Biochemist: The target is thioredoxin-like 4A, with this sequence: KMSYMLPHLHNGWQVDQAILSEEDRVVVIRFGHDWDPTCMKMDEVLYSIAEKVKNFAVIYLVDITEVPDFNKMYELYDPCTVMFFFRYVILKLLFKRNIVVEV

The starting design is an 87-residue minibinder: MEEIEEDIDELVEELGDESEEDLEIFVMTLVMIYLIMKIPAKNKGKDEKIEKKMKEMKELVLKVLDKAKDKLDEDLYKELMEEVEKD

The predicted pose of the binder on its target:
């Protein structure tokens, strides 16, 4: 339900442009499916913070079947993945206890 | 930021009352936003706009962590605090 309230990107070009268009904000992308229960919980939390952090970040949703371009590269094999992009840095939120930094 | 901080206090309490997992996701997402901004800034030293944003985001994250402390797993809290204060 909250997934409907966040902006979606529909192809690889849109994902690339979303990341490149932000010089001073972090681009947050949730990869998964709006119908997935884990994604639904994630999207509820992301929606609750979106306006509050708008000066620091922008949040997008991506369906990994509609946009498969990044699945292998970012190892998007879990039903719900959240990634962070800022300039040359990429981070992935690992659910439970790992924080991974990818350059 | 002042009004955002008050809204965040209410949200931390509401999430903590409903689900520890939801609170953890909320806190970790905010911490990750701060941490990723910090990485490129280490080598700049003179980007006043980004430094101001980082300071504001750090203060927000620290306040959120303080408010969530009693509702988060202790080991997670300590790990996040260590990463946020690390420099």
């Amino acid at each position: 339900k909250m997934s409907y309230m966040l902006p979606h990107l529909h192809n690889g070009w849109q994902v690339d442009q979303a990341i490149l268009s932000e010089e001073d904000r972090v681009v947050v992308i949730r990869f998964g499916h709006d119908w997935d229960p884990t994604c639904m919980k994630m999207d509820e939390v992301l929606y609750s913070i979106a306006e509050k952090v708008k000066n620091f970040a922008v949040i997008y949703l991506v369906d990994i079947t509609e946009v498969p371009d990044f699945n292998k590269m970012y190892e998007l094999y879990d039903p719900c993945t959240v990634m962070f992009f800022f300039r040359y840095v990429i981070l992935k939120l690992l659910f439970k206890r790992n924080i991974v930094v990818e350059v | 930021m002042e009004e955002i901080e008050e809204d965040i206090d209410e949200l931390v309490e509401e999430l903590g009352d409903e689900s520890e997992e939801d609170l953890e996701i909320f806190v970790m997402t905010l911490v990750m936003i701060y941490l990723i901004m910090k990485i490129p800034a280490k080598n700049k030293g003179k980007d006043e706009k980004i430094e101001k944003k980082m300071k504001e985001m750090k203060e927000l994250v620290l306040k959120v962590l303080d408010k969530a402390k009693d509702k988060l797993d202790e080991d997670l809290y300590k790990e996040l605090m260590e990463e946020v204060e690390k420099d």

Where does it sit?

Structural biologist: Its second helix lies across a hydrophobic target surface, between a helical stretch carrying Val45 and Ile49 and strands carrying Val26, Phe84 and Leu91. Its first and third helices flank the target's Lys52 and Phe56. All structures and changes in binding here are predictions, not measurements.

Biochemist: With that design as the template, what do Leu11Phe, Met37Leu, Lys49Ser and Glu79Leu do together?

Structural biologist: They are predicted to destabilize the complex greatly. Phe11 lacks the leucine's contact with target Lys52, and binder Asp47 loses its salt bridge to target Arg87. Leu37 keeps the methionine's partners and adds target Phe56. No single substitution can be blamed.

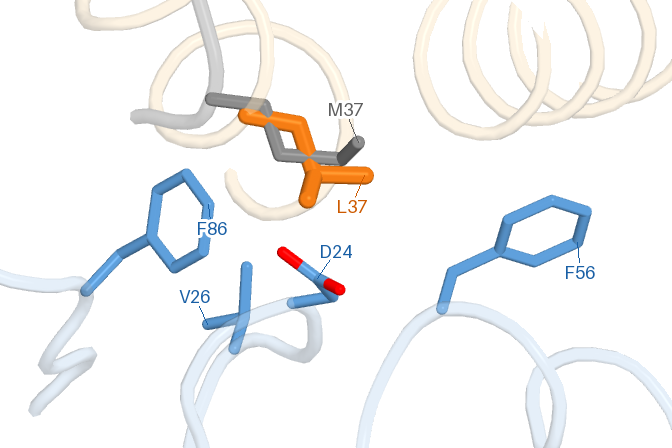
Met37Leu beside target Val26, Phe56 and Phe86, with the old side chain gray, the new one orange and target residues blue. Each close-up shows one of several predicted models, with close polar atoms joined by dashes; the text follows the consensus of the predictions, so the two can differ.

Biochemist: And Met57Ala, in the third helix?

Structural biologist: It scores far below the template. Met57 rests against target Phe56, and alanine is probably too short to cover that ring. The mutant has no reliable pose, so this explanation is tentative.

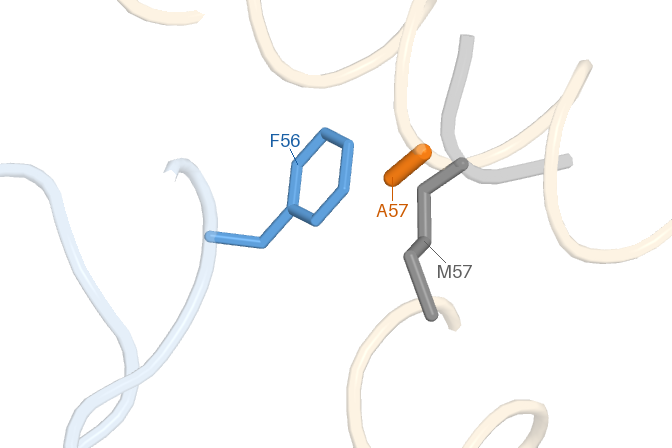
Met57Ala beside target Phe56.

Biochemist: What about Ile8Tyr, Glu21Asp, Ile33Leu and Glu56Asp?

Structural biologist: This mutant also falls far below the template and cannot be placed with confidence. Originally, Ile33 nestles among target Val26, Val28, Ala57 and Phe84, while Glu21 pairs with target Lys41. Reshaping the first or shortening the second could hurt, but the cause is unresolved.

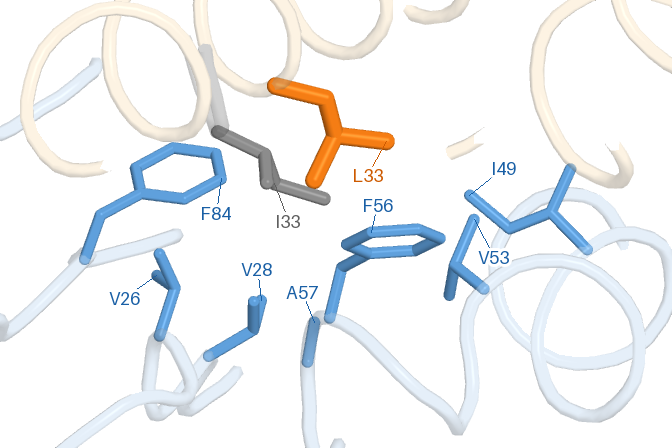
Ile33Leu among target Val26, Val28, Ala57 and Phe84.

Biochemist: How does Asp22Ser fare, early in the second helix?

Structural biologist: It is predicted to stabilize the complex and becomes the template. Asp22 lies against target Val45, close to the similarly charged Glu44. Serine only grazes target Lys41 and Val45, so the gain probably comes from removing repulsion.

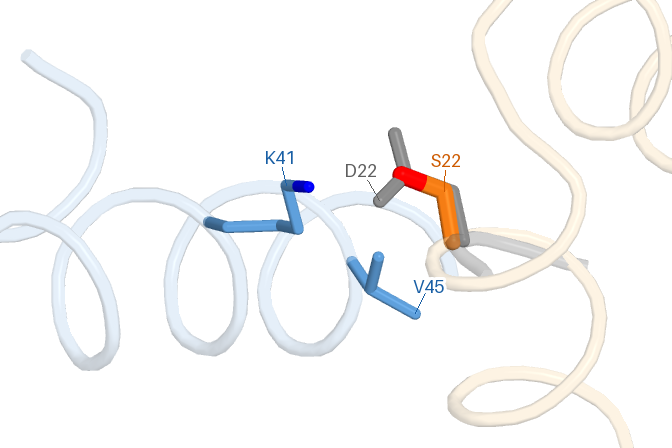
Asp22Ser near target Lys41 and Val45.

Biochemist: Further along that helix, what of Ile36Ala, Met37Ile, Pro40Tyr and Lys44Asn?

Structural biologist: Together they score above the template, and all are carried forward. Tyr40 lies along the target's Phe86 to Tyr88 segment, as proline does, but adds a hydrogen bond to Arg87. Asn44 hydrogen-bonds to target Tyr88, which lysine hardly reaches. Ala36 keeps only target Val26 and Leu91 from isoleucine's broad footprint, while Ile37 retains Val26 and Phe86. The new bonds may help, as may losing a helix-disrupting proline, but the credit belongs to the set.

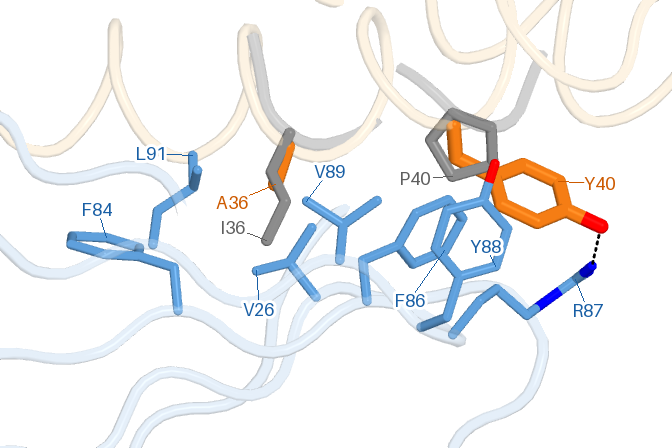
Ile36Ala and Pro40Tyr against target Val26, Phe86, Arg87, Tyr88 and Leu91.

Biochemist: What does Ile25Leu do?

Structural biologist: Predicted stability is essentially unchanged, so the template stays. Both isomers touch target Lys41, Met42, Val45 and Phe95, a patch that seems indifferent to where the chain branches.

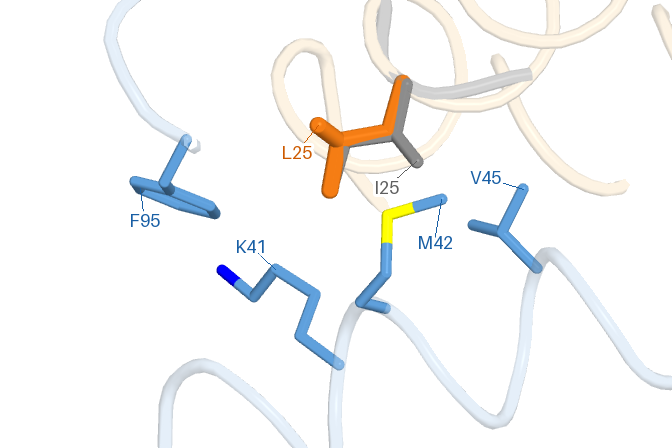
Ile25Leu against target Lys41, Met42, Val45 and Phe95.

Biochemist: And Glu2Asp with Ile33Tyr, Ile39Phe and Tyr40Trp?

Structural biologist: A large destabilization is predicted, and the binder shifts. Tyr33 no longer reaches target Val28, Ala57 or Phe84. Phe39 gives up target Leu91 and Val101, and Trp40 loses the hydrogen bond to target Arg87. The larger rings probably do not fit the original arrangement.

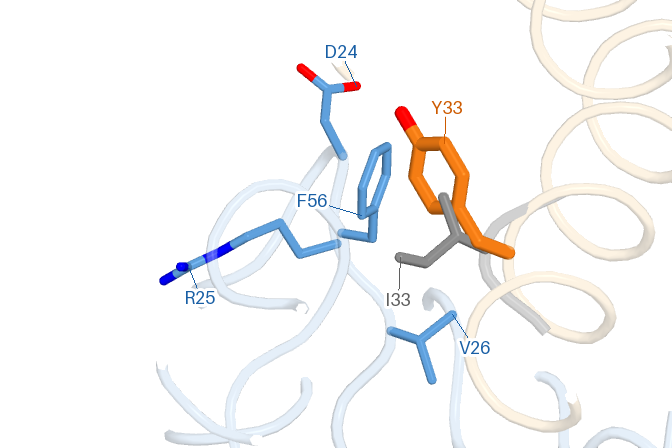
Ile33Tyr near target Val26 and Phe56, with the old binder laid onto the new pose.

Biochemist: What happens with Ile25Val, Phe26Trp, Met28Leu and Ala36Gly?

Structural biologist: The mutant scores below the template. Val25 falls short of target Lys41, Trp26 keeps target Val45 but loses Ile49, and Gly36 only skims the strands. Thinner packing may be responsible, even though Leu28 picks up target Ile99.

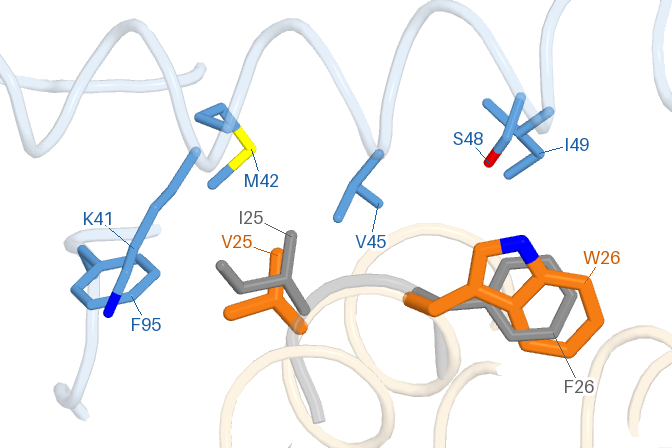
Ile25Val and Phe26Trp near target Lys41, Val45, Ile49 and Phe95.

Biochemist: How about Glu2Gly, Glu24Asp, Ala36Leu and Lys53Arg?

Structural biologist: They are predicted to destabilize the complex. Leu36 touches much more than alanine does, including target Phe84, Phe86 and Val89, and Arg53 adds a hydrogen bond to the backbone of target Asp24. Binder Leu11 loses target Ser48, but the contacts do not really explain the decline.

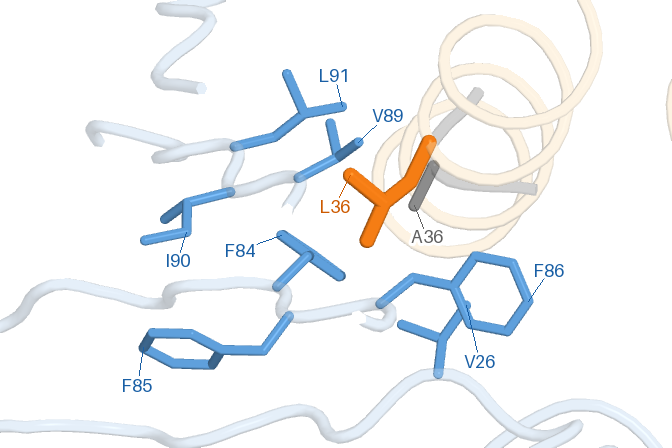
Ala36Leu among target Val26, Phe84, Phe86, Val89 and Leu91.

Biochemist: What about Met32Lys, midway along the second helix?

Structural biologist: It scores level with the template and is not kept. Methionine contacts target Phe84, Leu91, Leu93 and Ile99. Lysine's hydrocarbon stem keeps Phe84 and Leu91, and its amine bonds to the backbone of target Lys92, perhaps offsetting the lost packing.

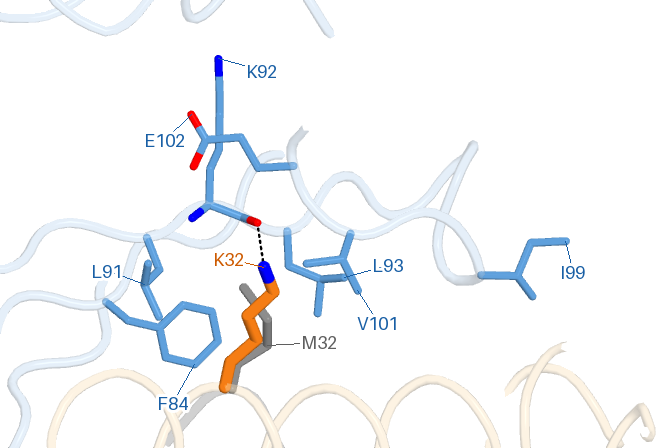
Met32Lys near target Phe84, Leu91, Lys92 and Leu93.

Biochemist: And Ile50Leu, in the third helix?

Structural biologist: No appreciable change is predicted. Either side chain offers target Phe86 a similar nonpolar surface, and the template keeps isoleucine.

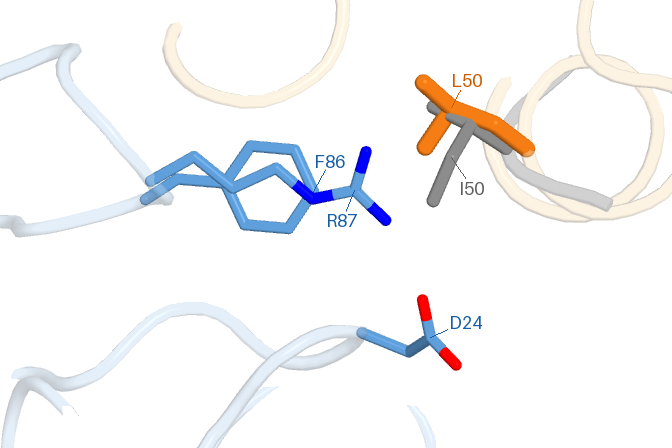
Ile50Leu near target Asp24, Phe86 and Arg87.

Biochemist: What comes of Leu11Ile, Leu35Asp, Asn43Glu and Ile50Val?

Structural biologist: They score about the same as the template, which stands. Ile11 keeps target Lys52 but drops Ser48. Glu43 gains a hydrogen bond to target Tyr88, and Val50 still meets target Phe86. Position 35 scarcely reaches target Leu91, which may be why a charge is tolerated there.

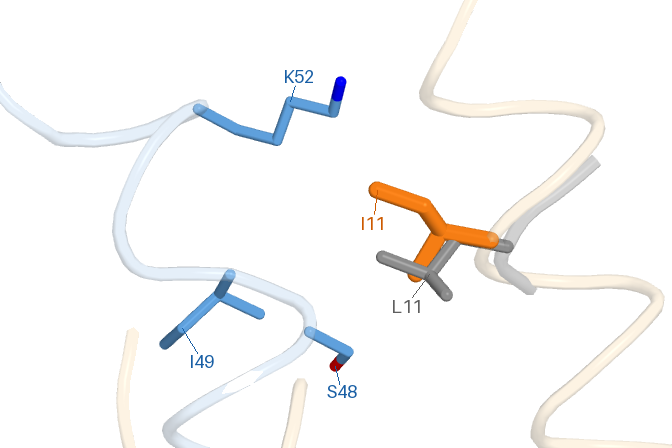
Leu11Ile near target Ser48, Ile49 and Lys52.

Biochemist: And Met28Lys by itself?

Structural biologist: It is predicted to be neutral and is not adopted. Lysine preserves methionine's contact with target Leu93, adds Ile99 and bonds to the backbone of Arg97. Its long stem apparently stands in for methionine.

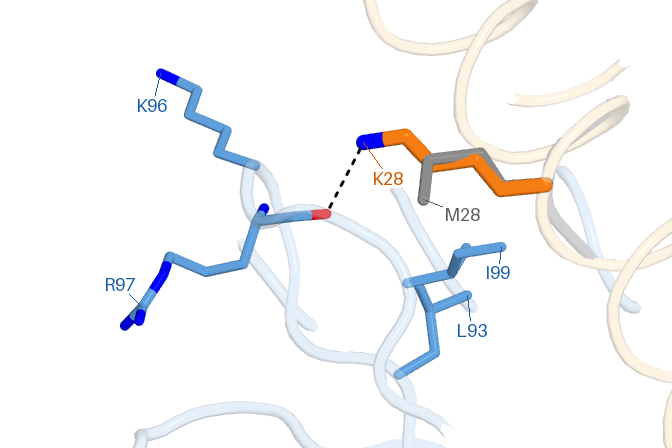
Met28Lys beside target Leu93, Arg97 and Ile99.

Biochemist: What about Asp7Ile, Leu23Ile, Ile25Leu and Glu56Asp?

Structural biologist: This mutant scores above the template and replaces it. Ile7 has only a light touch on target Lys52, where aspartate packs, yet neighboring first-helix residues gain contacts: Ile4 with target Phe56, Glu10 with Lys52 and Leu11 with Ile49. Ile23 makes no lasting contact, and Leu25 and Asp56 keep their positions' partners. Since Ile25Leu alone is neutral, a reseated first helix is a plausible explanation.

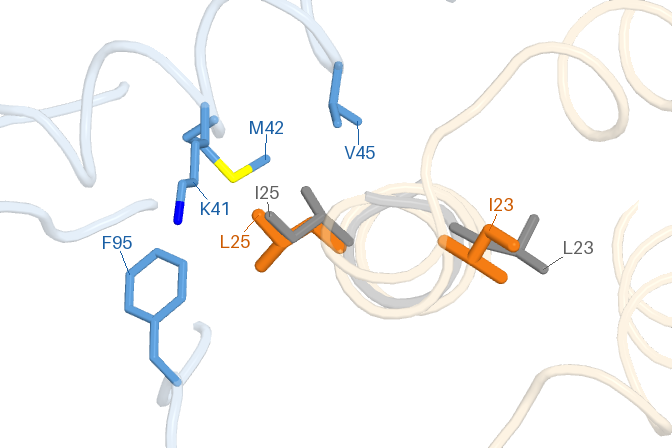
Ile25Leu and Leu23Ile, with target Lys41, Met42, Val45 and Phe95.

Biochemist: How do Glu10Lys, Ser22Ala, Phe26Gln and Asp73Glu fare?

Structural biologist: They are predicted to destabilize the complex severely. Lys10 loses target Lys52, as might be expected of like charges. Gln26 loses target Val45 and puts a polar group against Ile49, where phenylalanine offers a nonpolar face. A new salt bridge from Glu73 to target Arg97 apparently cannot compensate.

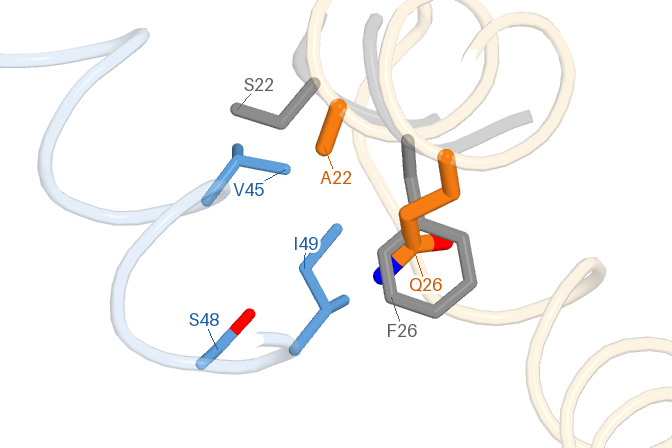
Phe26Gln and Ser22Ala near target Val45, Ser48 and Ile49.

Biochemist: And Ser22Pro, Phe26Leu, Ile37Val and Glu83Asp?

Structural biologist: That combination scores below the template. Leu26 still reaches target Val45 and Ile49, but the shorter Val37 loses target Val26. The first helix also trades partners, with Ile4 leaving target Phe56. Proline might strain the second helix, though the contacts do not show that.

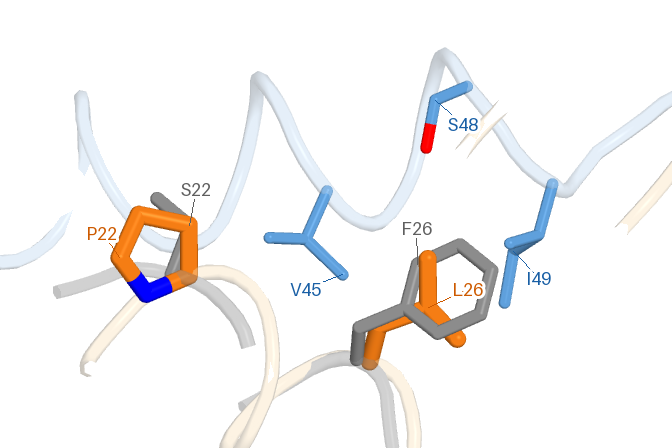
Phe26Leu and Ser22Pro near target Val45, Ser48 and Ile49.

Biochemist: What of Leu35Ile, Ile37Thr, Asp47Ser and Leu60Phe?

Structural biologist: The mutant lands far below the template. Thr37, like valine, keeps target Phe86 but loses Val26, and it brings a hydroxyl to a nonpolar patch. Ile35 meets target Leu91 more closely, but binder Ile4, Glu10 and Leu11 each lose a partner, so the damage may be shared.

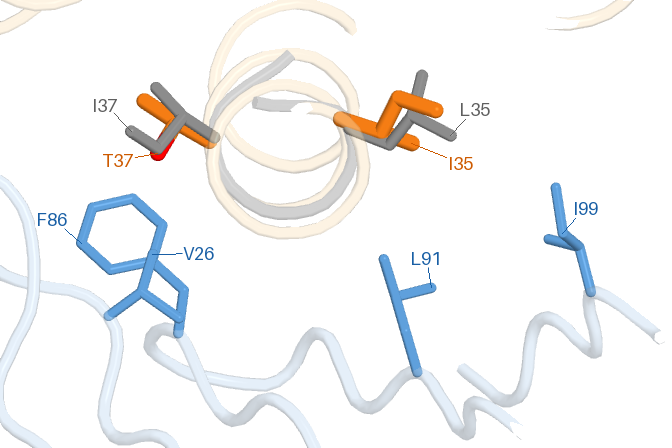
Ile37Thr and Leu35Ile near target Val26, Phe86 and Leu91.

Biochemist: What do Leu11Ile, Met28Lys, Met32Gly and Ala36Gly do?

Structural biologist: They leave predicted stability about where it is, and the template stays. Gly32 surrenders nearly all of methionine's packing, Gly36 hardly meets the strands, and Ile11 loses target Ile49. Lys28 bonds to the backbone of target Leu94 and Phe95, which may compensate, but the contacts do not fully explain such tolerance.

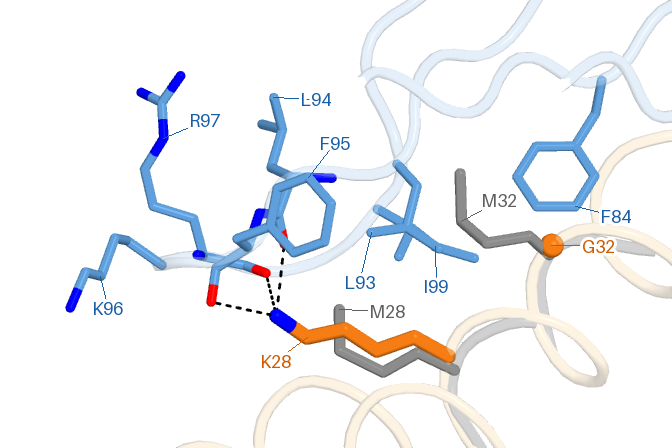
Met28Lys and Met32Gly near target Phe84, Leu93, Leu94 and Phe95.

Biochemist: Which design is best overall?

Structural biologist: The current template, which scores far above the start and has a confidently predicted interface. It carries Asp7Ile, Asp22Ser, Leu23Ile, Ile25Leu, Ile36Ala, Met37Ile, Pro40Tyr, Lys44Asn and Glu56Asp.

Its sequence is: MEEIEEIIDELVEELGDESEESIELFVMTLVMIYLAIKIYAKNNGKDEKIEKKMKDMKELVLKVLDKAKDKLDEDLYKELMEEVEKD

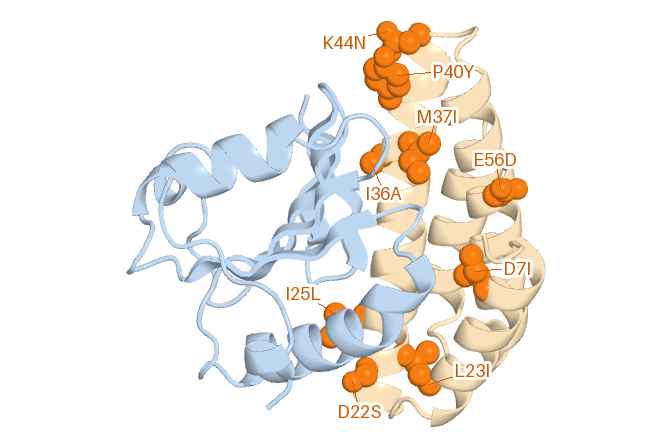
The final complex, with the target pale blue, the binder pale orange and side chains that differ from the start as orange spheres.

Biochemist: So what does this target want from a binder?

Structural biologist: The predictions favor a hydrophobic second helix: leucine or isoleucine at 25 against target Met42 and Phe95, Phe26 over target Val45 and Ile49, Ile33 beside target Val28 and Phe84, and Ile37 spanning target Val26 and Phe86. Alanine suffices at 36, alongside Tyr40 and Asn44 hydrogen-bonding to target Arg87 and Tyr88. On the flanks, they favor Met57 against target Phe56, and Glu10 and Leu11 near target Lys52. Binder positions 28 and 32 accept lysine, and 50 accepts several branched nonpolar side chains.

They disfavor aspartate at 22, near target Glu44, and alanine at 57. Less certainly, since these occur only in combinations, they argue against lysine at 10, glutamine at 26, larger rings at 33, 39 and 40, and shorter or polar side chains at 37.